The starting design is an 87-residue minibinder that lays a sheet of strands across a mostly helical face of its target, a thioredoxin-coupled arsenate reductase of the LMWP family. All structures and binding outcomes here are computed, not measured.

Target sequence: MKSSPLKILILCTGNSARSILAEALINKYGGKRFKGYSAGSHPVGKVNPVAIALLDSFGHPVDRLRSKSWDEFTSPDAPVIDAIITVCDNAAGEVCPVWPGNPVTAHWGMEDPAVFKGKFHEKLSVFEQVYRELERRIERLMDLPSVKLSPTQLKNSLEEIAK

Starting binder: MERRRLSFEVEFDGKIFDALLTIFIDDDGDLKYRMAVVDEERGGLARLDIDEDFDVDFTRIFDGFPNREKLRAFLKEYAQRLVRRLR

In silico complex, binder last:
Amino acid sequence: MKSSPLKILILCTGNSARSILAEALINKYGGKRFKGYSAGSHPVGKVNPVAIALLDSFGHPVDRLRSKSWDEFTSPDAPVIDAIITVCDNAAGEVCPVWPGNPVTAHWGMEDPAVFKGKFHEKLSVFEQVYRELERRIERLMDLPSVKLSPTQLKNSLEEIAK
Amino acid sequence: MERRRLSFEVEFDGKIFDALLTIFIDDDGDLKYRMAVVDEERGGLARLDIDEDFDVDFTRIFDGFPNREKLRAFLKEYAQRLVRRLR
């Protein structure tokens, strides 16, 4: 068995919707190879209830999902992150902290499902579209080779998955 | 078997909640029903699991809701009636 998993931090400004969905999906499919985390530059402080309902309906564990500051990942006690993936354009453009371990960065931009105004079943459908796009990308992440990639190889692979 | 989802509204004590019923086969091959009741205003979720014998297990209830025990009793009966109608 290999050593520790590749640790991936998903960033979005609010850490309430897109990044939460991505964290849950990485941890669903990652096994011993990948571990997902999420954080925000300006966290809302609570996870979007539509995201929780959708994830729960797919059988994801939801009890430990939190909207939290990216500052939690700059602490010496925090997990050392191997890759950072931004999922919203605001987070990609923000001045971020110096991350311990100098992780690679990649951008998987996508529309914010939380801005949609409508009935609950319509919100679920919009959130599911984002979930399915994230799932497609995360399945490709899981197809990366088991051998350790160089930082340049990892960055290029993550950028290619976004296309 | 694919997961099947039904969404609807539930009214209790003058307040309307959005709800999602998920119907699935668990890892043991048993038919299960899971009802999630959402309060977007407070950001809470109540969750009920209903088995083939209509036994209800609450795994989560809203914090801070003034009549939580009455809400719990109402949701239990509502979920049992709904599941029986779908069977």

The binder's L20, V38 and L45 cover a nonpolar patch formed by the target's I52, A53, F120 and L124. Salt bridges surround it, running from binder R5 to target E128, R34 and R47 to D56, E40 to K123, and R60 to D63. Every mutation is made in the binder, and each mutant is compared with the baseline, the best design so far.

Binder D18 rests on target F120, while R34 and E40 pair with target D56 and K123. Might D18->I/R34->Q/E40->Q be expected to bind more poorly? Yes, far poorer binding is expected. The mutant has no reliable placement on the target. Removing two charge pairs may contribute, but no single mutation can be blamed.

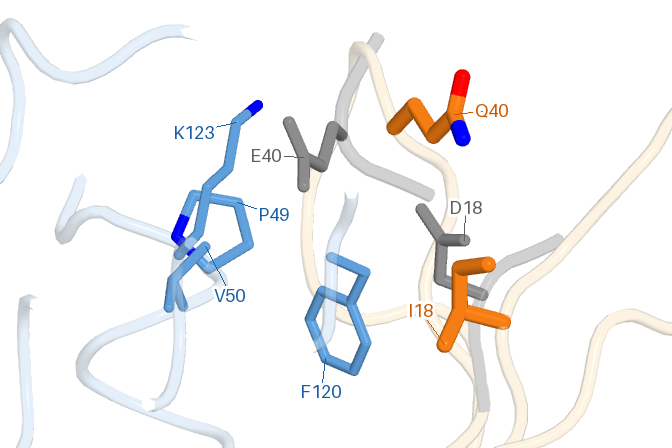
E40->Q and D18->I laid onto the baseline pose near target F120 and K123, with old side chains gray, new ones orange and target residues blue. Throughout, dashed lines are the polar contacts of just the one model drawn; a bond that most other predictions lack is treated as absent in the text.

What's the verdict on T22->V, at a strand position that only grazes target S57? Neutral: predicted binding is about the same. Valine settles against S57, but trading a hydroxyl for a methyl seems to add little.

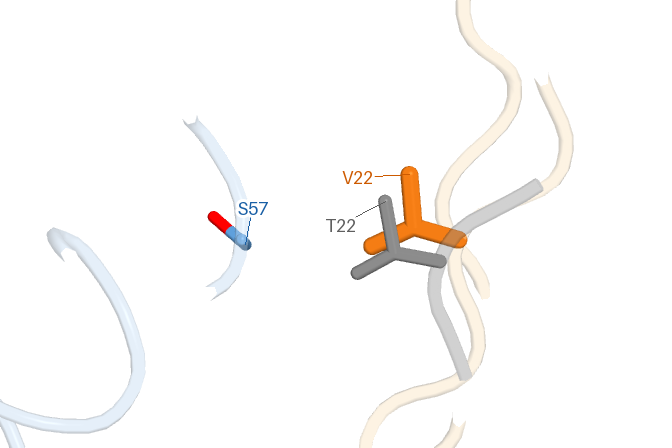
T22->V beside target S57.

Binder A19 and T22 brush target F120 and S57, and E40 pairs with target K123. Does A19->W/T22->N/E40->K reduce the binder's hold? Yes, the predicted hold is greatly reduced, and no dependable pose emerges. Lysine may repel K123, though the bulky tryptophan or the asparagine could also matter.

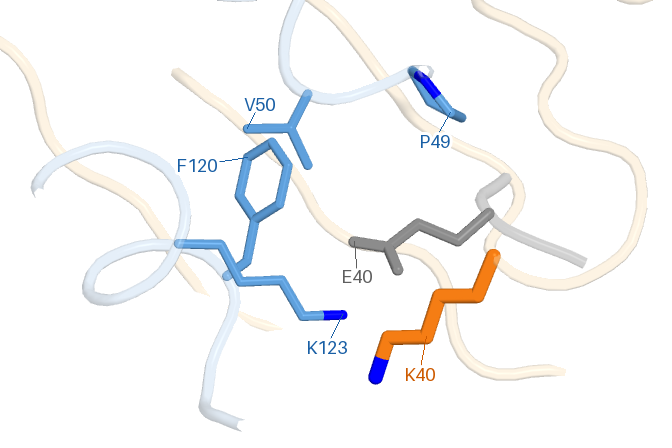
E40->K near target P49, V50, F120 and K123.

Binder N67 sits in a loop with no lasting target contact. Might N67->R be expected to bind more poorly? No, it should bind far better, and it becomes the baseline. The arginine makes no lasting contact either, but binder V38 now reaches target P49, and F62 meets target I52. The effect appears indirect, and the contacts do not show how it arises.

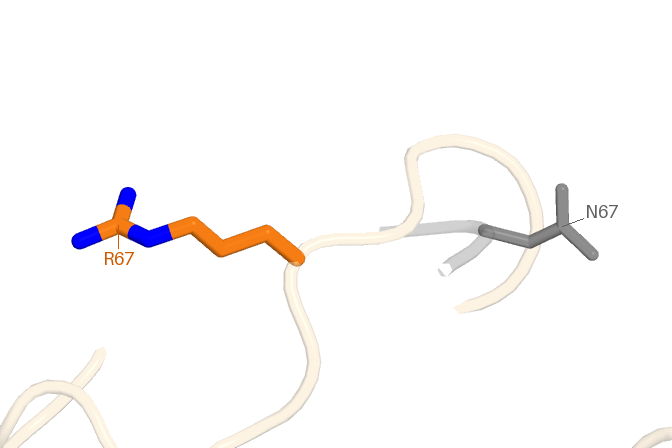
N67->R, with the old binder laid onto the new pose and no target residue near enough to draw.

What's the verdict on F62->M, which replaces the fifth-strand ring now lying against target I52? Unfavourable, with much weaker predicted binding. Methionine keeps no steady contact, and binder L45 comes away from target I52 and A53, although the backbone of binder E41 gains a hydrogen bond to target K46. The rigid ring probably supports this nonpolar cluster better than a flexible chain does.

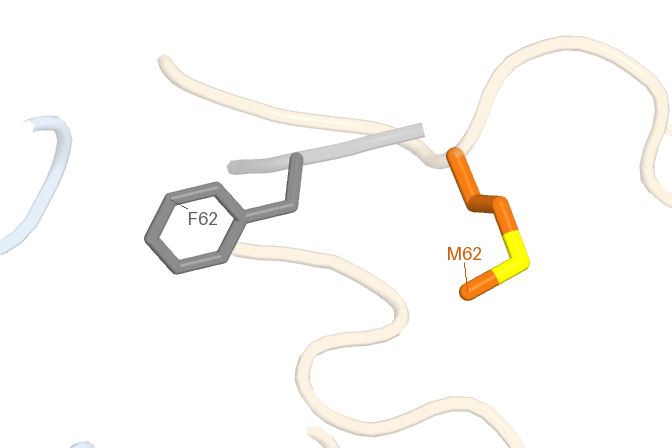
F62->M, with the old binder laid onto the new pose and no target residue within drawing range.

Binder R5 touches and hydrogen-bonds to target S57 and pairs with E128, A19 skims target F120, and E40 pairs with target K123. Does R5->F/A19->L/E40->V loosen the hold? Yes, the modelled hold is far weaker. Phenylalanine lies against target S57 and F58, leucine still only skims F120, and valine loses touch with the target. The new nonpolar contact seems a poor exchange for two salt bridges.

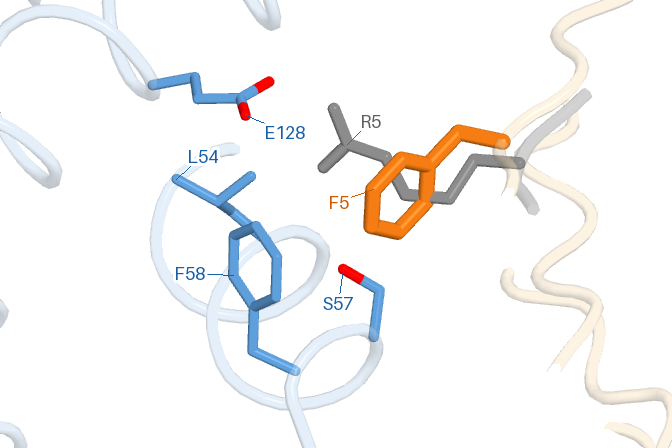
R5->F among target L54, S57, F58 and E128.

Binder R3, in a loop, hydrogen-bonds to the backbone of target S57 and leans on F58, while E40 pairs with target K123 and F62 covers target I52. Might R3->Q/E40->K/F62->Y bind more poorly? Yes, much poorer binding is expected. There is no trustworthy pose to inspect, but the reversed charge and a hydroxyl added beside nonpolar I52 are both plausible costs.

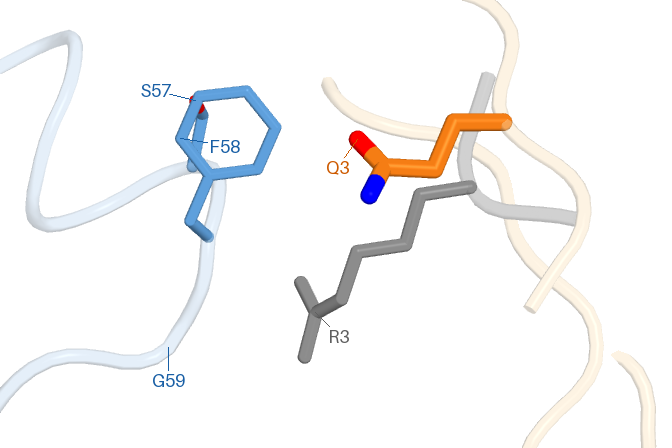
R3->Q near target S57, F58 and G59.

Binder R3 meets target S57 and F58, D18 rests on target F120, and A19 just reaches that ring. What's the verdict on R3->T/D18->F/A19->W? Unfavourable: computed binding is far weaker, with no settled pose. Two large aromatics may crowd the second strand near F120, though neither is tested alone.

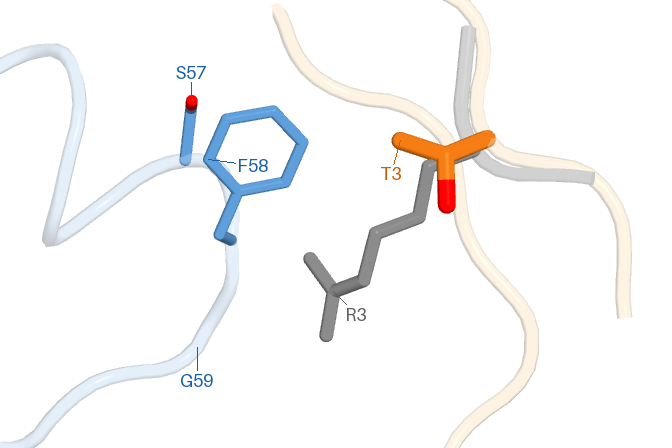
R3->T laid onto the baseline pose beside target S57, F58 and G59.

On the first strand, binder S7 lightly brushes target F120, H121 and L124. On the second, D18 rests on F120 and F24 has no regular contact. Does S7->A/D18->G/F24->Y reduce the hold? No, the predicted hold becomes firmer, and all three mutations join the baseline.

Alanine nestles against F120 and H121, glycine hardly meets F120, and tyrosine stays off the target. Binder E9 gains a hydrogen bond to the F120 backbone, while R5 gives up its hydrogen bond to target S57, reaches F58 and nears the like charge of R132. Smaller, less polar side chains may let F120 sit more snugly, but the credit belongs to the set.

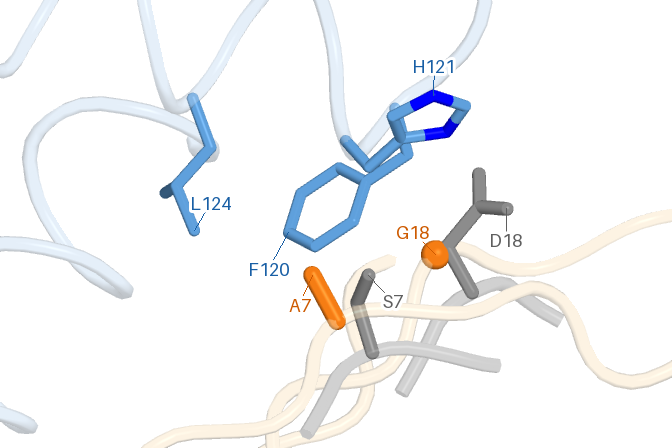
S7->A and D18->G around target F120, H121 and L124.

Binder V38 touches target P49 and F120, L45 covers target I52 and A53, and F62 also meets I52. Might V38->D/L45->V/F62->Y be expected to bind more poorly? Yes, it should bind far more poorly. Aspartate keeps only F120, the other two lose steady contact, and binder A7 and E9 lose their links to F120. Stripping nonpolar cover from this patch likely outweighs a new salt bridge from binder R47 to target D63.

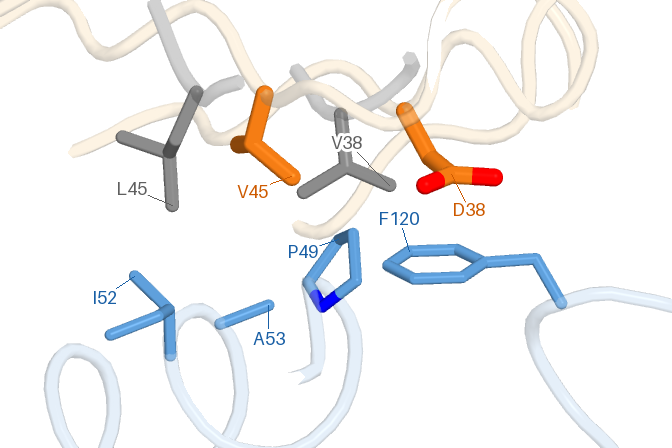
V38->D and L45->V near target P49, I52, A53 and F120.

Binder R5 lies along target S57 and F58 and pairs with E128, A7 meets target F120 and H121, and L45 covers target I52 and A53. What's the verdict on R5->W/A7->H/L45->Y? Unfavourable, with weaker predicted binding. Tryptophan hydrogen-bonds to S57, and tyrosine keeps the leucine's contacts while bonding to target D56. However, the E128 bridge is gone, histidine retains only H121, and binder E9 loses its bond to F120. Those losses apparently matter more.

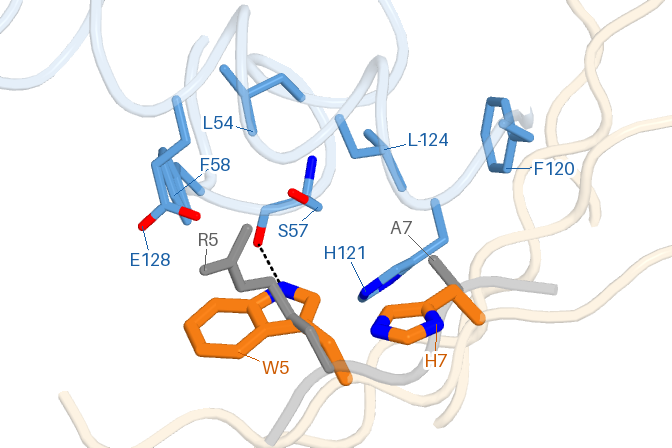
R5->W and A7->H with target S57, F58, F120, H121 and E128.

Binder A19 skims target F120. On the third strand, A36 scarcely reaches target D56, and V38 touches target P49 and F120. Does A19->V/A36->Y/V38->I weaken the hold? No, a firmer hold is predicted, and this mutant becomes the baseline.

Tyrosine stretches over target A53, D56 and S57, hydrogen-bonding to D56 and the S57 backbone, as binder R5 and L20 withdraw from S57. Isoleucine adds contact with A53, and valine still just skims F120. The backbones of binder G43 and D63 also bond to target K46. Better filling of the space over the helix is a likely reason, though no mutation is isolated.

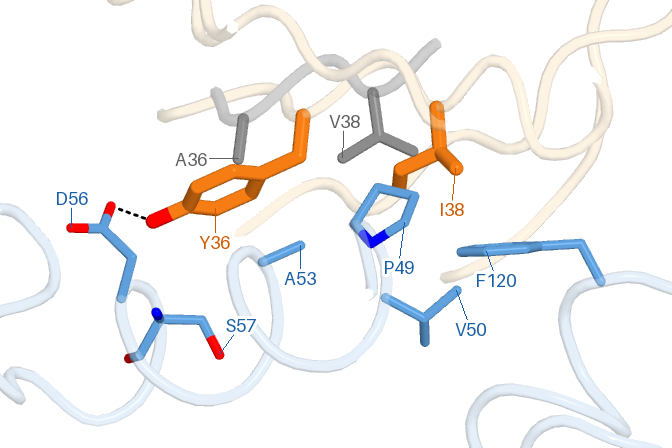
V38->I and A36->Y against target P49, A53, D56, S57 and F120.

Binder L20 sits on target A53 and L124. Might L20->I bind more poorly? No, binding should be similar, so leucine stays. Isoleucine keeps L124 and exchanges A53 for F120, apparently an even trade within one nonpolar patch.

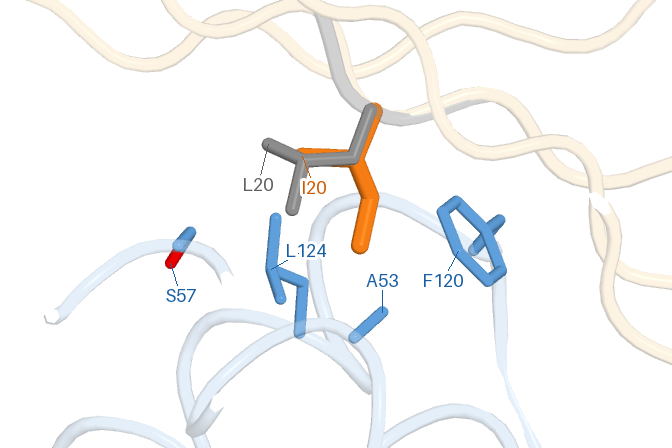
L20->I among target A53, S57, F120 and L124.

What's the verdict on Y36->H, which replaces the ring spanning target A53, D56 and S57? Neutral: predicted binding barely changes, and tyrosine stays. Histidine gives up S57 but still covers A53 and D56 and hydrogen-bonds to D56, suggesting that a smaller polar ring can do the job.

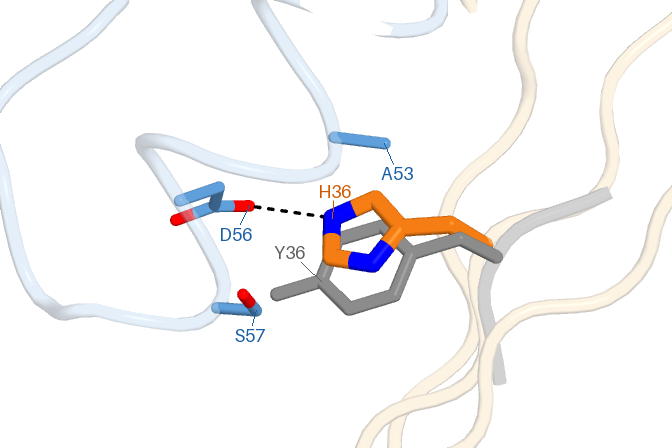
Y36->H beside target A53, D56 and S57.

Binder R60, on the fifth strand, forms a salt bridge with target D63. Does R60->K reduce the hold? No, the computed hold is essentially unaffected, and the baseline stands. Lysine makes the same bridge, so either positive side chain seems to serve.

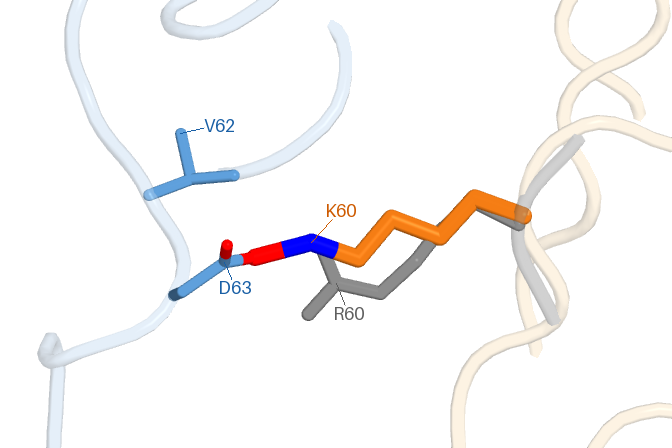
R60->K near target V62 and D63.

Binder R3 hydrogen-bonds to the backbone of target S57. Might R3->H be expected to bind more poorly? No, binding should be much the same, and arginine is retained. Histidine makes no persistent contact, which suggests that this loop's hydrogen bond contributes little.

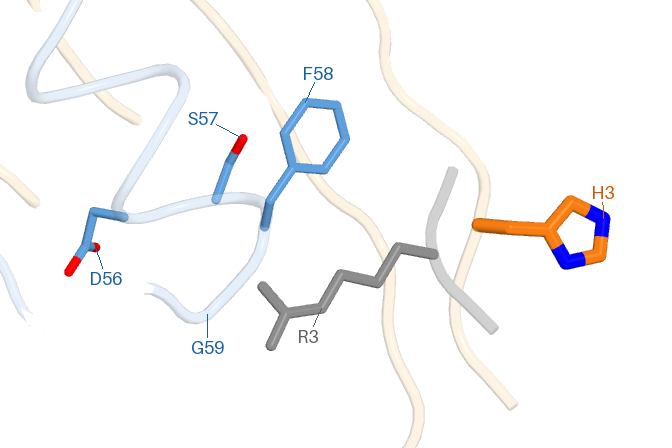
R3->H near target D56, S57, F58 and G59.

The best design overall carries S7->A/D18->G/A19->V/F24->Y/A36->Y/V38->I/N67->R. Its interface is modelled with confidence, and it is predicted to bind far better than the start.

Final binder: MERRRLAFEVEFDGKIFGVLLTIYIDDDGDLKYRMYVIDEERGGLARLDIDEDFDVDFTRIFDGFPRREKLRAFLKEYAQRLVRRLR

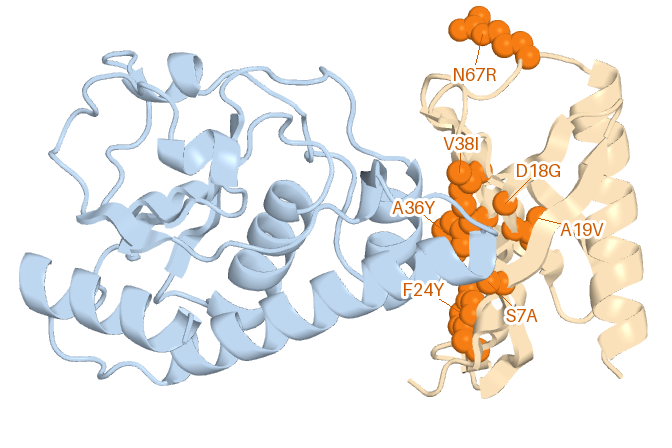
The whole final complex, with the target pale blue, the binder pale orange and side chains that differ from the start as orange spheres.

The predictions favor a binder that covers the target's P49, I52, A53, F120 and L124 with nonpolar side chains: leucine or isoleucine at binder position 20, isoleucine at 38, leucine at 45 and phenylalanine at 62, where even methionine is costly. As parts of combined changes, they favor small residues at 7 and 18, beside target F120, and a hydrogen-bonding ring at 36, facing target D56. Arginine at 67 helps greatly despite making no steady contact.

Around that core, the favored designs keep complementary charges: positive at binder 5, 34, 47 and 60, facing target E128, D56 and D63, and negative at 40, facing target K123. Binder positions 3 and 22 tolerate the single changes tried. The predictions argue against removing or reversing the paired charges, adding large rings around target F120, putting a charge at binder 38 or shortening 45, although each of these warnings rests on mutants with several mutations at once.